Swapping residues on a three-helix minibinder against a MarR-type domain

The target here was an HTH marR-type domain-containing protein from unclassified Novosphingobium, and the sequence used may be only one domain of it. Proteins of the MarR family are best known as DNA-binding transcriptional regulators. The binder was an 86-residue helical minibinder. All structures and outcomes described below were computed, not measured in a lab.

Target sequence: MFGEPAWDMLLELFVMRMQGSRVRIKNACIAASVPATTALRWIGLLEEHGLIIRSDDTVDHRVRWIELTDQAFHTMYDLLLEQALNDRAAAAADEPGERARSSAGGRR

Starting binder sequence: NEYKEELEVSKAYLKRSYKKYKKFIKKNNLKKMETLLKFMSALIEIIEVALDEELSDKQYKKILKSVEKLIKIFQRSFKKAKKEVQ

Structure prediction before any mutation:
């Protein structure tokens, strides 16, 4: 379950697009962890800024989809990759317990 | 509410950073980073909506954590871009 409303909604859209899928608006609202009216306002803002697009389902017109635009998807991909690389580098560099112990680190 | 006050601080920071990033991106013709500005401006408005709502302290805390994470991501991206232009 998601715990960071705005970011978790964007992450859901990103993950689903990586899997070749769109997200139903009601599911994106649930992922936001705020009242549905607030989540819908956020979705509108994201669309206004060109970060997502809405579409109606061609078979069941009561179903509405959202997905990241190509530009938003590629930007998120780059941001997340850089964040992952930074987290790995930071964890490797900041191991003060290893330096405080006179252990023979072995393979390092 | 302490989380609400921290969101106001984060919003102010984002507004200042947006102006700085926009100027830097435009000056250096960094078209690939123009979408980053869209994420930043959307986040500013998302915070404004949250501040206008009557949300629980728990909900404000969660929103603040999301905003702080995004700010760190934006800072890293901008820092990298500055190095690459040099």
């Amino acid at each position: 379950m998601f715990g960071e409303p705005a970011w978790d909604m964007l992450l859901e859209l990103f993950v689903m697009r990586m899997q070749g899928s769109r997200v139903r608006i009601k599911n994106a609202c649930i992922a936001a962890s705020v009242p549905a009216t607030t989540a819908l306002r956020w979705i509108g803002l994201l669309e206004e800024h060109g970060l997502i697009i809405r579409s109606d389902d061609t078979v069941d017109h009561r179903v509405r989809w959202i997905e990241l635009t190509d530009q938003a998807f590629h930007t998120m991909y780059d941001l997340l990759l850089e964040q992952a690389l930074n987290d790995r580098a930071a964890a490797a560099a900041d191991e003060p317990g290893e330096r405080a112990r006179s252990s023979a680190g072995g393979r390092r | 509410n302490e989380y609400k006050e921290e969101l106001e601080v984060s919003k102010a920071y984002l507004k200042r950073s947006y102006k700085k990033y926009k100027k830097f991106i435009k000056k250096n013709n960094l078209k690939k980073m123009e979408t980053l500005l869209k994420f930043m401006s959307a986040l500013i408005e998302i915070i404004e909506v949250a501040l206008d709502e009557e949300l629980s302290d728990k909900q404000y805390k969660k929103i603040l954590k999301s905003v702080e994470k995004l700010i760190k991501i934006f800072q890293r991206s901008f820092k990298k871009a500055k190095k690459e232009v040099q």

The starting binder was modelled with its second and third helices, and the loop between them, against the target. On helix 2, binder Phe39 sat in a mostly greasy patch made by target Leu10, Leu51, Ala72, Thr75 and Met76. Further along, binder Ala42 and Glu45 lay by target His49, and Ile46 and Val49 lay by target Trp42. Binder Asp52 and Glu53 both formed salt bridges with target Arg41. On helix 3, binder Lys69 paired with target Glu4, Leu70 rested against target Trp7, and Arg76 reached target Glu82 and Asn86. In what follows, "the parent" means the best design so far, and every trial was compared with it.

Trial 1 combined three swaps in the binder: F39K and R76F on the helices and L55F in the loop. Together they were predicted to destabilize the complex severely, so the starting design remained the parent. Phe39 had filled the patch around target Leu10 and Met76, Leu55 had touched target Pro35, and Arg76 had hydrogen-bonded to target Asn86. The new design had no dependable modelled placement, so its contacts can't be read. A likely contributor is the charged lysine replacing an aromatic ring in a greasy patch, but the three swaps were never separated.

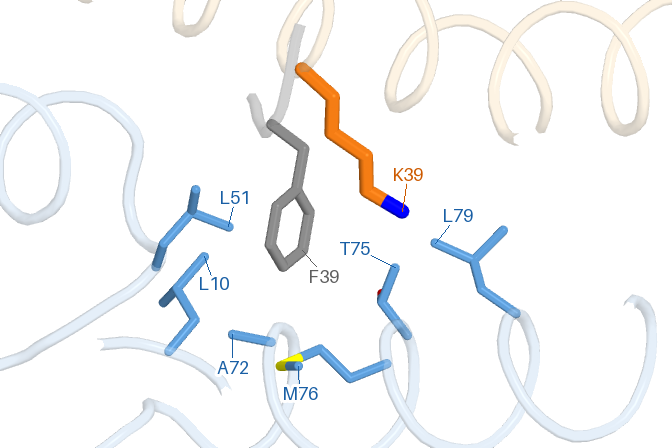
Close-up of F39K, with the old side chain in gray, the new one in orange and target residues Leu10, Leu51, Ala72, Thr75, Met76 and Leu79 in blue. Throughout, dashed lines are the polar contacts of just the one model drawn; some don't hold up in repeat predictions, and the text doesn't count them.

Trial 2 was a single swap, A42F, in the middle of binder helix 2. Predicted affinity was far lower, and the parent was kept. Ala42 was a small side chain resting against target His49. With phenylalanine there, the model gave no trustworthy placement to compare. One plausible reading is that so large a ring could not be fitted in without disturbing its surroundings in this version of the binder.

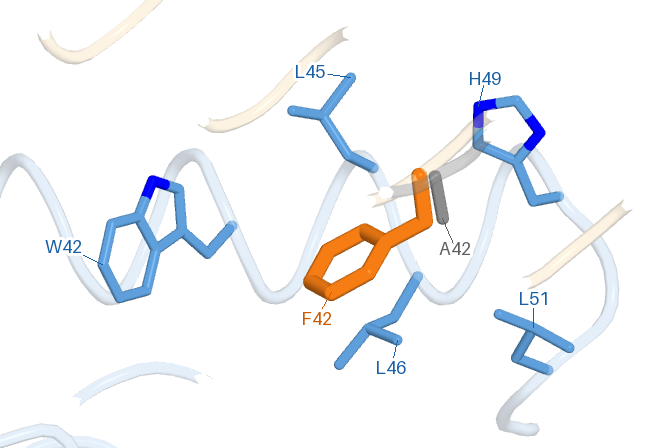
Close-up of A42F, with target residues Trp42, Leu45, Leu46, His49 and Leu51.

Trial 3 paired V49K on helix 2 with L70T on helix 3. The pair was predicted to diminish binding greatly, and the parent did not change. Binder Val49 had lain against target Arg41 and Trp42, and binder Leu70 against target Trp7. No reliable new contacts were available. Lysine would have put a positive charge near target Arg41, which is also positive, and threonine offers less greasy surface than leucine. Either could have hurt, and the trial can't say which did.

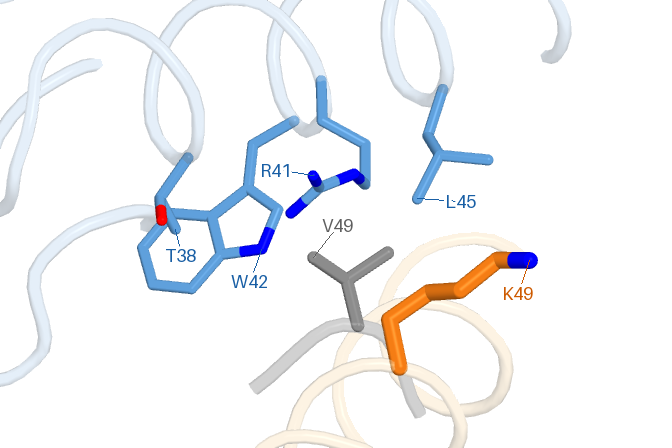
Close-up of V49K, with target residues Thr38, Arg41, Trp42 and Leu45.

Trial 4 brought together T35S and K38N, both on helix 2. Predicted affinity was lower, by a clear but not drastic margin, so the parent stayed. Ser35 still touched target Gln71 and Thr75, as Thr35 had, and even gained a hydrogen bond to Thr75. Lys38 had hydrogen-bonded to target Gln71, while Asn38 made only faint contact with His49, Leu51 and Gln71. Elsewhere, the Asp52 salt bridge to target Arg41 and the contact of binder Ile63 with target Pro5 disappeared. The shorter side chain at 38 may have mattered, though the swaps were not tested apart.

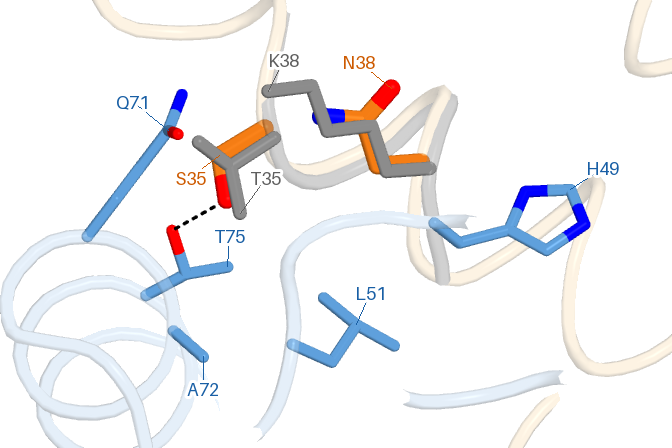
Close-up of T35S and K38N, with target residues His49, Leu51, Gln71, Ala72 and Thr75.

Trial 5 was I73L, alone, on binder helix 3. It was predicted to stabilize the complex, and the design carrying Leu73 became the new parent. Ile73 had rested on target Leu79, whereas Leu73 lay against target Trp7 and Gln83. The two side chains are equally greasy and have the same number of atoms, so the difference probably came from shape: leucine branches further out and seems to have suited this spot better.

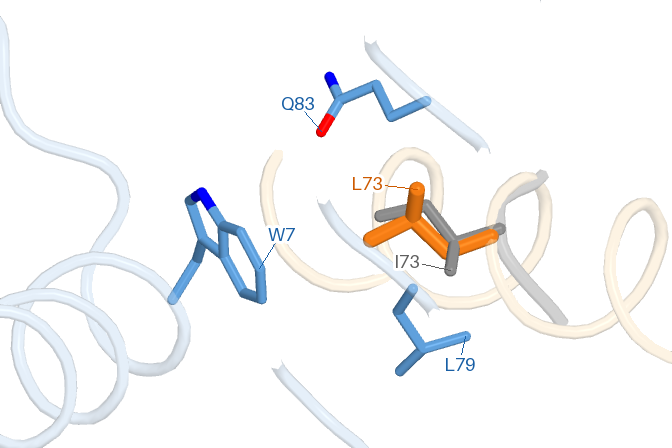
Close-up of I73L, with target residues Trp7, Leu79 and Gln83.

Trial 6 was L36M, near the start of helix 2. Predicted affinity was essentially unchanged, and the parent was kept. In the parent, binder Leu36 touched target Thr75 and Leu79; Met36 kept only a light touch on Thr75. Since thinning these contacts cost nothing noticeable, position 36 was probably a minor contributor.

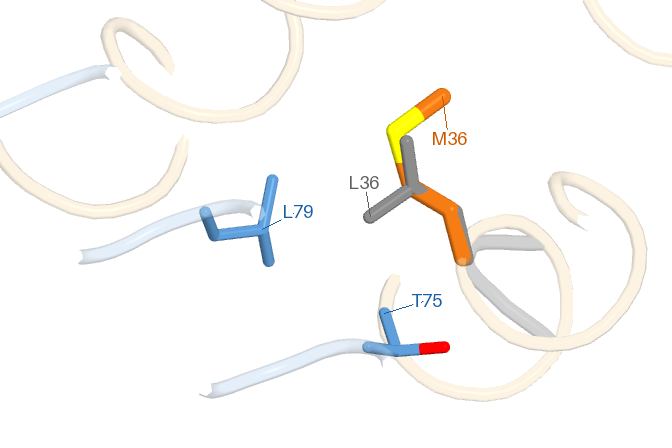
Close-up of L36M, with target residues Thr75 and Leu79.

Trial 7 joined T35E on helix 2 to L73F on helix 3. The combination was predicted to destabilize the complex by a wide margin, leaving the parent with Thr35 and Leu73. Thr35 had sat on target Gln71 and Thr75, and Leu73 on target Trp7 and Gln83. The altered design had no placement firm enough to show what replaced those contacts. Both new side chains are larger, and glutamate adds a charge, so a poorer fit is a reasonable guess, but blame can't be assigned to either one.

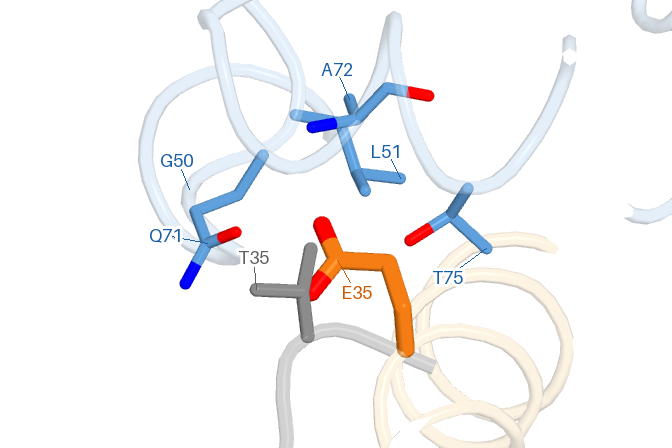
Close-up of T35E, with target residues Gly50, Leu51, Gln71, Ala72 and Thr75.

Trial 8 returned to A42F, now with Leu73 in the background. Again binding was predicted to be much weaker, and the parent stood. This time the contacts could be read: Phe42 touched target Trp42, Leu45, Leu46, His49 and Leu51, far more than Ala42 had. But binder Ser41 lost its hydrogen bond to target His49, and the backbone of binder Ile46 lost its hydrogen bond to target Trp42. The large ring probably gained its greasy contacts at the expense of its neighbours.

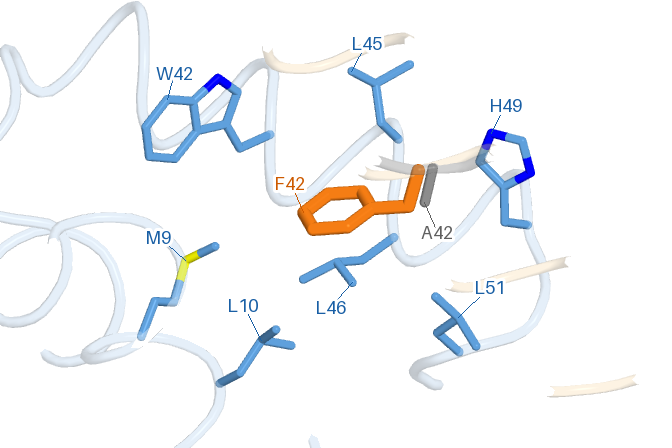
Close-up of A42F, with target residues Met9, Leu10, Trp42, Leu45, Leu46, His49 and Leu51.

Trial 9 made two swaps on helix 2, S41L and I46M. They were predicted to boost binding strongly, and both were carried into the new parent. Ser41 had hydrogen-bonded to target His49; Leu41 gave that up and lay against the same histidine instead. Ile46 had touched target Trp42; Met46 touched Trp42 as well as target Ala6 and Leu46, and its backbone kept the hydrogen bond to Trp42. More greasy surface against a largely greasy area is the likely reason, although the share owed to each swap is unknown.

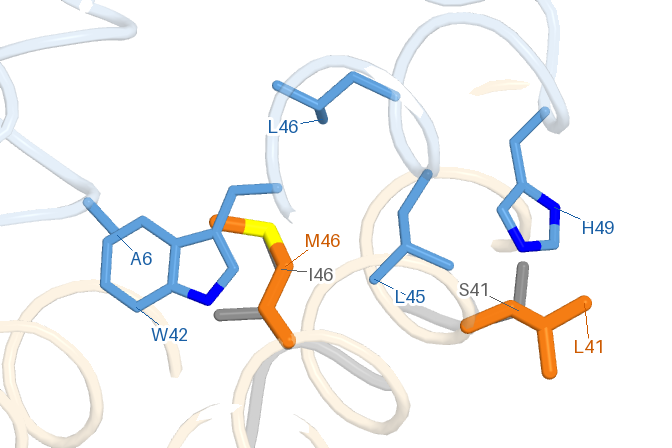
Close-up of I46M and S41L, with target residues Ala6, Trp42, Leu45, Leu46 and His49.

Trial 10 put A42D on helix 2 together with K80I on helix 3. Predicted affinity dropped steeply, and the parent was retained. Ala42 had rested on target His49, and Lys80 had formed a salt bridge with target Glu82. No dependable new placement was found. Isoleucine cannot form that salt bridge, and aspartate brings a charge close to target leucines, so both swaps are suspects and neither is proven.

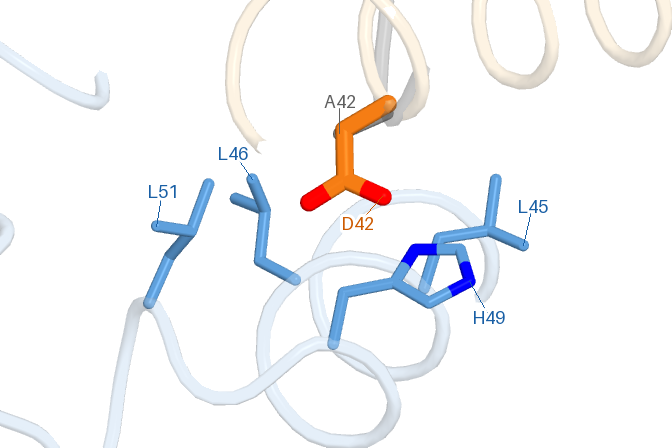
Close-up of A42D, with target residues Leu45, Leu46, His49 and Leu51.

Trial 11 tried A42F once more, now beside Leu41 and Met46. This time the predicted affinity came out about level with the parent, which was kept. Phe42 lay on target Trp42, Leu45 and Leu46 but no longer on His49. Binder Glu53 gained a contact with target Thr38, while Met46 lost its contact with target Leu46. The same swap had looked very harmful twice before, so its effect apparently depended on the neighbouring side chains; here gains and losses may simply have cancelled.

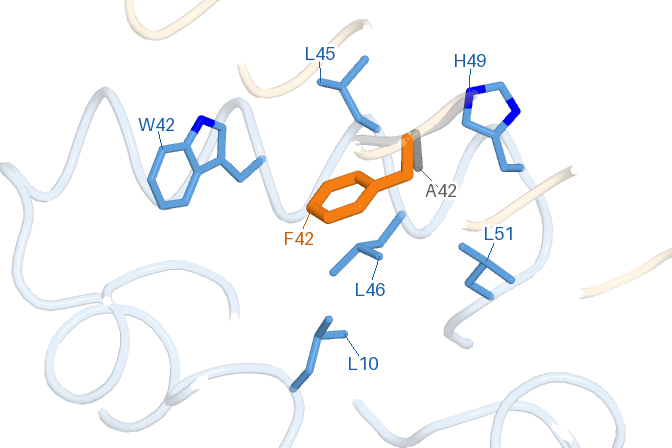
Close-up of A42F, with target residues Leu10, Trp42, Leu45, Leu46, His49 and Leu51.

Trial 12 combined E45L and A50F on helix 2 with E53K in the loop. The set was predicted to diminish binding drastically, and the parent was unchanged. Glu45 had hydrogen-bonded to target His49, though it also sat near the like-charged target Glu48. Ala50 had made only slight contact with target Trp42, and Glu53 had held a salt bridge with target Arg41. The new contacts could not be read with any trust. Placing a positive lysine where a negative glutamate had met an arginine is an obvious concern, but the trial didn't isolate it.

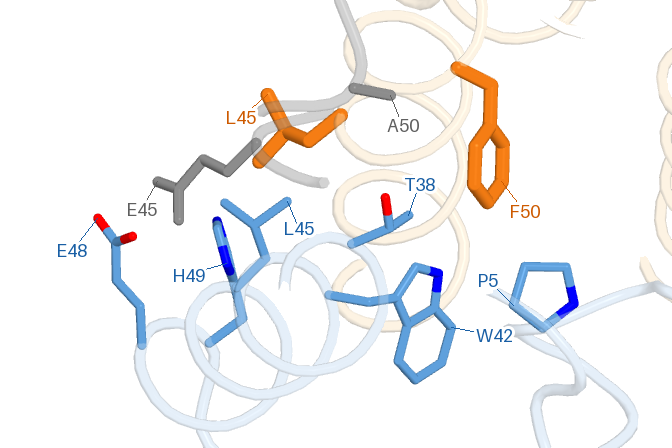
Close-up of E45L and A50F, with target residues Pro5, Thr38, Trp42, Leu45, Glu48 and His49.

Trial 13 made three swaps on helix 3: K62D, L70M and S77R. Together they were predicted to stabilize the complex, and all three passed into the new parent. Asp62 stayed against target Pro5, as Lys62 had, and Met70 stayed against target Trp7, as Leu70 had. The clearest change was at 77, where serine had made little contact with target Leu79 and arginine lay along both Asp78 and Leu79. Binder Leu36 lost its contact with Leu79. Arginine's longer reach and its charge, opposite to that of Asp78, may have helped, but the gain belongs to the set.

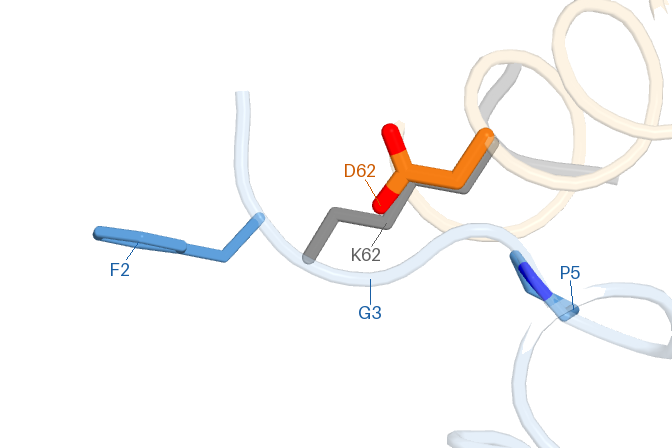
Close-up of K62D, with target residues Phe2, Gly3 and Pro5.

Trial 14 paired E45N with V49T on helix 2. The predictions showed no meaningful change, and the parent was kept. Asn45 held on to target Leu45 and the hydrogen bond to target His49, while no longer placing a negative charge near target Glu48. Thr49 still touched target Arg41 and Trp42. Binder Met46 gained target Leu45 and binder Gln59 gained target Pro35, but Asp52 lost its salt bridge to Arg41. Gains and losses plausibly balanced out.

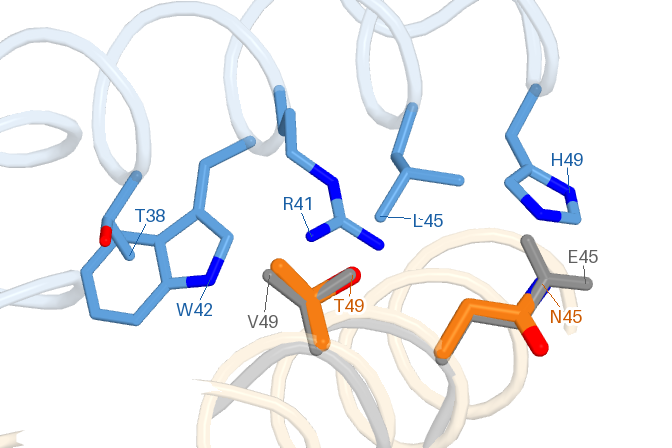
Close-up of V49T and E45N, with target residues Thr38, Arg41, Trp42, Leu45 and His49.

Trial 15 grouped F39W and E45F on helix 2 with R76A on helix 3. Predicted affinity was lower, and the parent held its place. Trp39 reached target Leu68 but lost Met76. Phe45 kept its contacts with target Leu45 and His49 but could not keep the hydrogen bond to His49, and Ala76 was left with a faint touch on target Asn86. Binder Ser66 also lost its hydrogen bond to the backbone of target Trp7, and Lys69 its packing against target Glu4. The lost polar contacts fit the decline, though no single swap can be blamed.

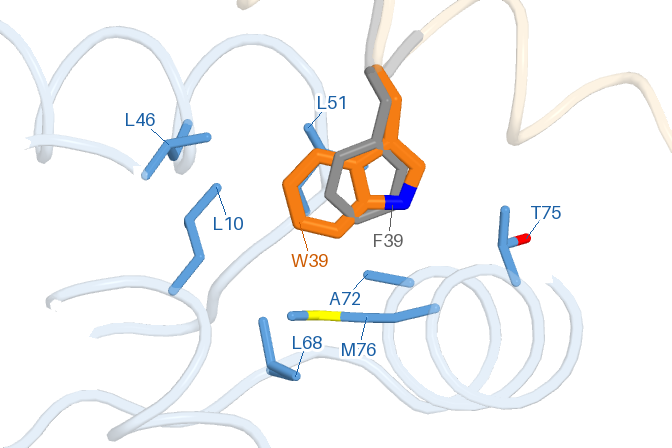
Close-up of F39W, with target residues Leu10, Leu46, Leu51, Leu68, Ala72, Thr75 and Met76.

Trial 16 was K65R on helix 3. It was predicted neither to boost nor to diminish binding noticeably, so the parent kept Lys65. That lysine had no lasting contact with the target. Arg65 lay against target Phe2 and hydrogen-bonded to the backbone of target Gly3, yet these additions brought no predicted benefit. The contacts don't explain why.

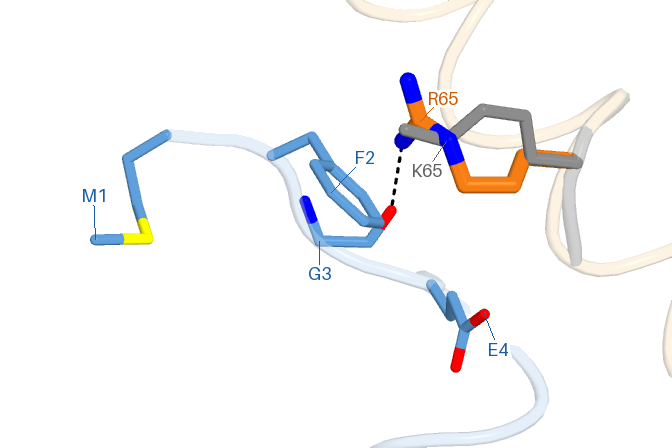
Close-up of K65R, with target residues Met1, Phe2, Gly3 and Glu4.

Trial 17 was K38L on helix 2. Predicted affinity again stayed about where it was, and the parent was not replaced. Lys38 had lain against target His49, and Leu38 moved to target Leu51. One modest contact was exchanged for another, which fits the flat result.

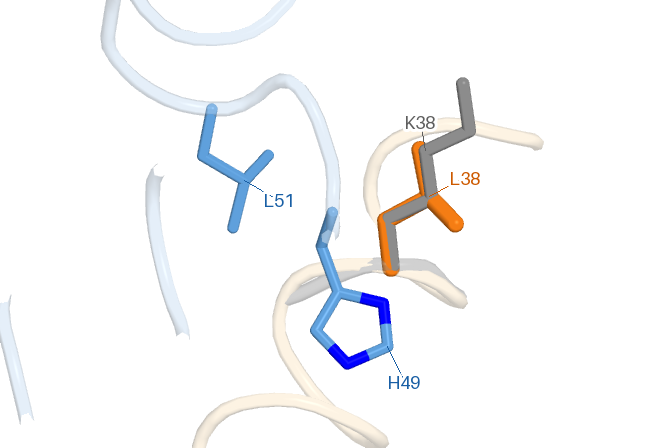
Close-up of K38L, with target residues His49 and Leu51.

The overall best was therefore the parent set in trial 13. It differed from the start by S41L, I46M, K62D, L70M, I73L and S77R, and its predicted affinity was far higher than that of the starting design.

Final binder sequence: NEYKEELEVSKAYLKRSYKKYKKFIKKNNLKKMETLLKFMLALIEMIEVALDEELSDKQYKDILKSVEKMIKLFQRRFKKAKKEVQ

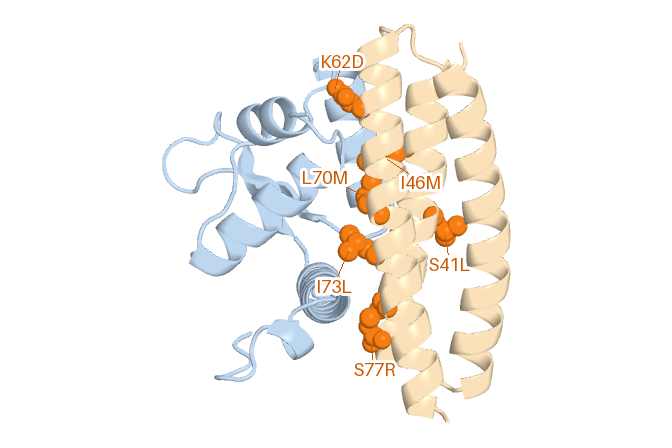
The whole final complex, with the target in pale blue, the binder in pale orange and the side chains that differ from the start as orange spheres.

What does this target want from a binder? On helix 2, the predictions favor a greasy stripe. Phe39 belongs in the patch of target Leu10, Leu51, Ala72, Thr75 and Met76; lysine and tryptophan there both appeared in losing sets, though never alone. Leu41 against target His49 and Met46 against target Trp42 are favored as a pair. Position 42 is safest small: phenylalanine was costly until 41 and 46 had changed, and even then gained nothing. Position 45 does well with a side chain that can hydrogen-bond to His49, and asparagine served about as well as glutamate when paired with V49T.

At the end of helix 2 and into the loop, the predictions favor keeping the acids Asp52 and Glu53 facing target Arg41, and avoiding added positive charge nearby, with the caution that V49K and E53K were each tested only alongside other swaps. On helix 3, Leu73 is the best-supported single choice, since I73L was tested alone. Met70 by target Trp7, Asp62 by Pro5 and Arg77 by Asp78 and Leu79 are favored as a set. Lys69 and Lys80 suit the acidic Glu4 and Glu82, and are sensible to keep. Positions 36, 38 and 65 look forgiving: methionine, leucine and arginine, respectively, changed little there. The broader lesson is that extra contacts alone did not guarantee a better prediction; what the neighbours kept or lost seemed to count as well.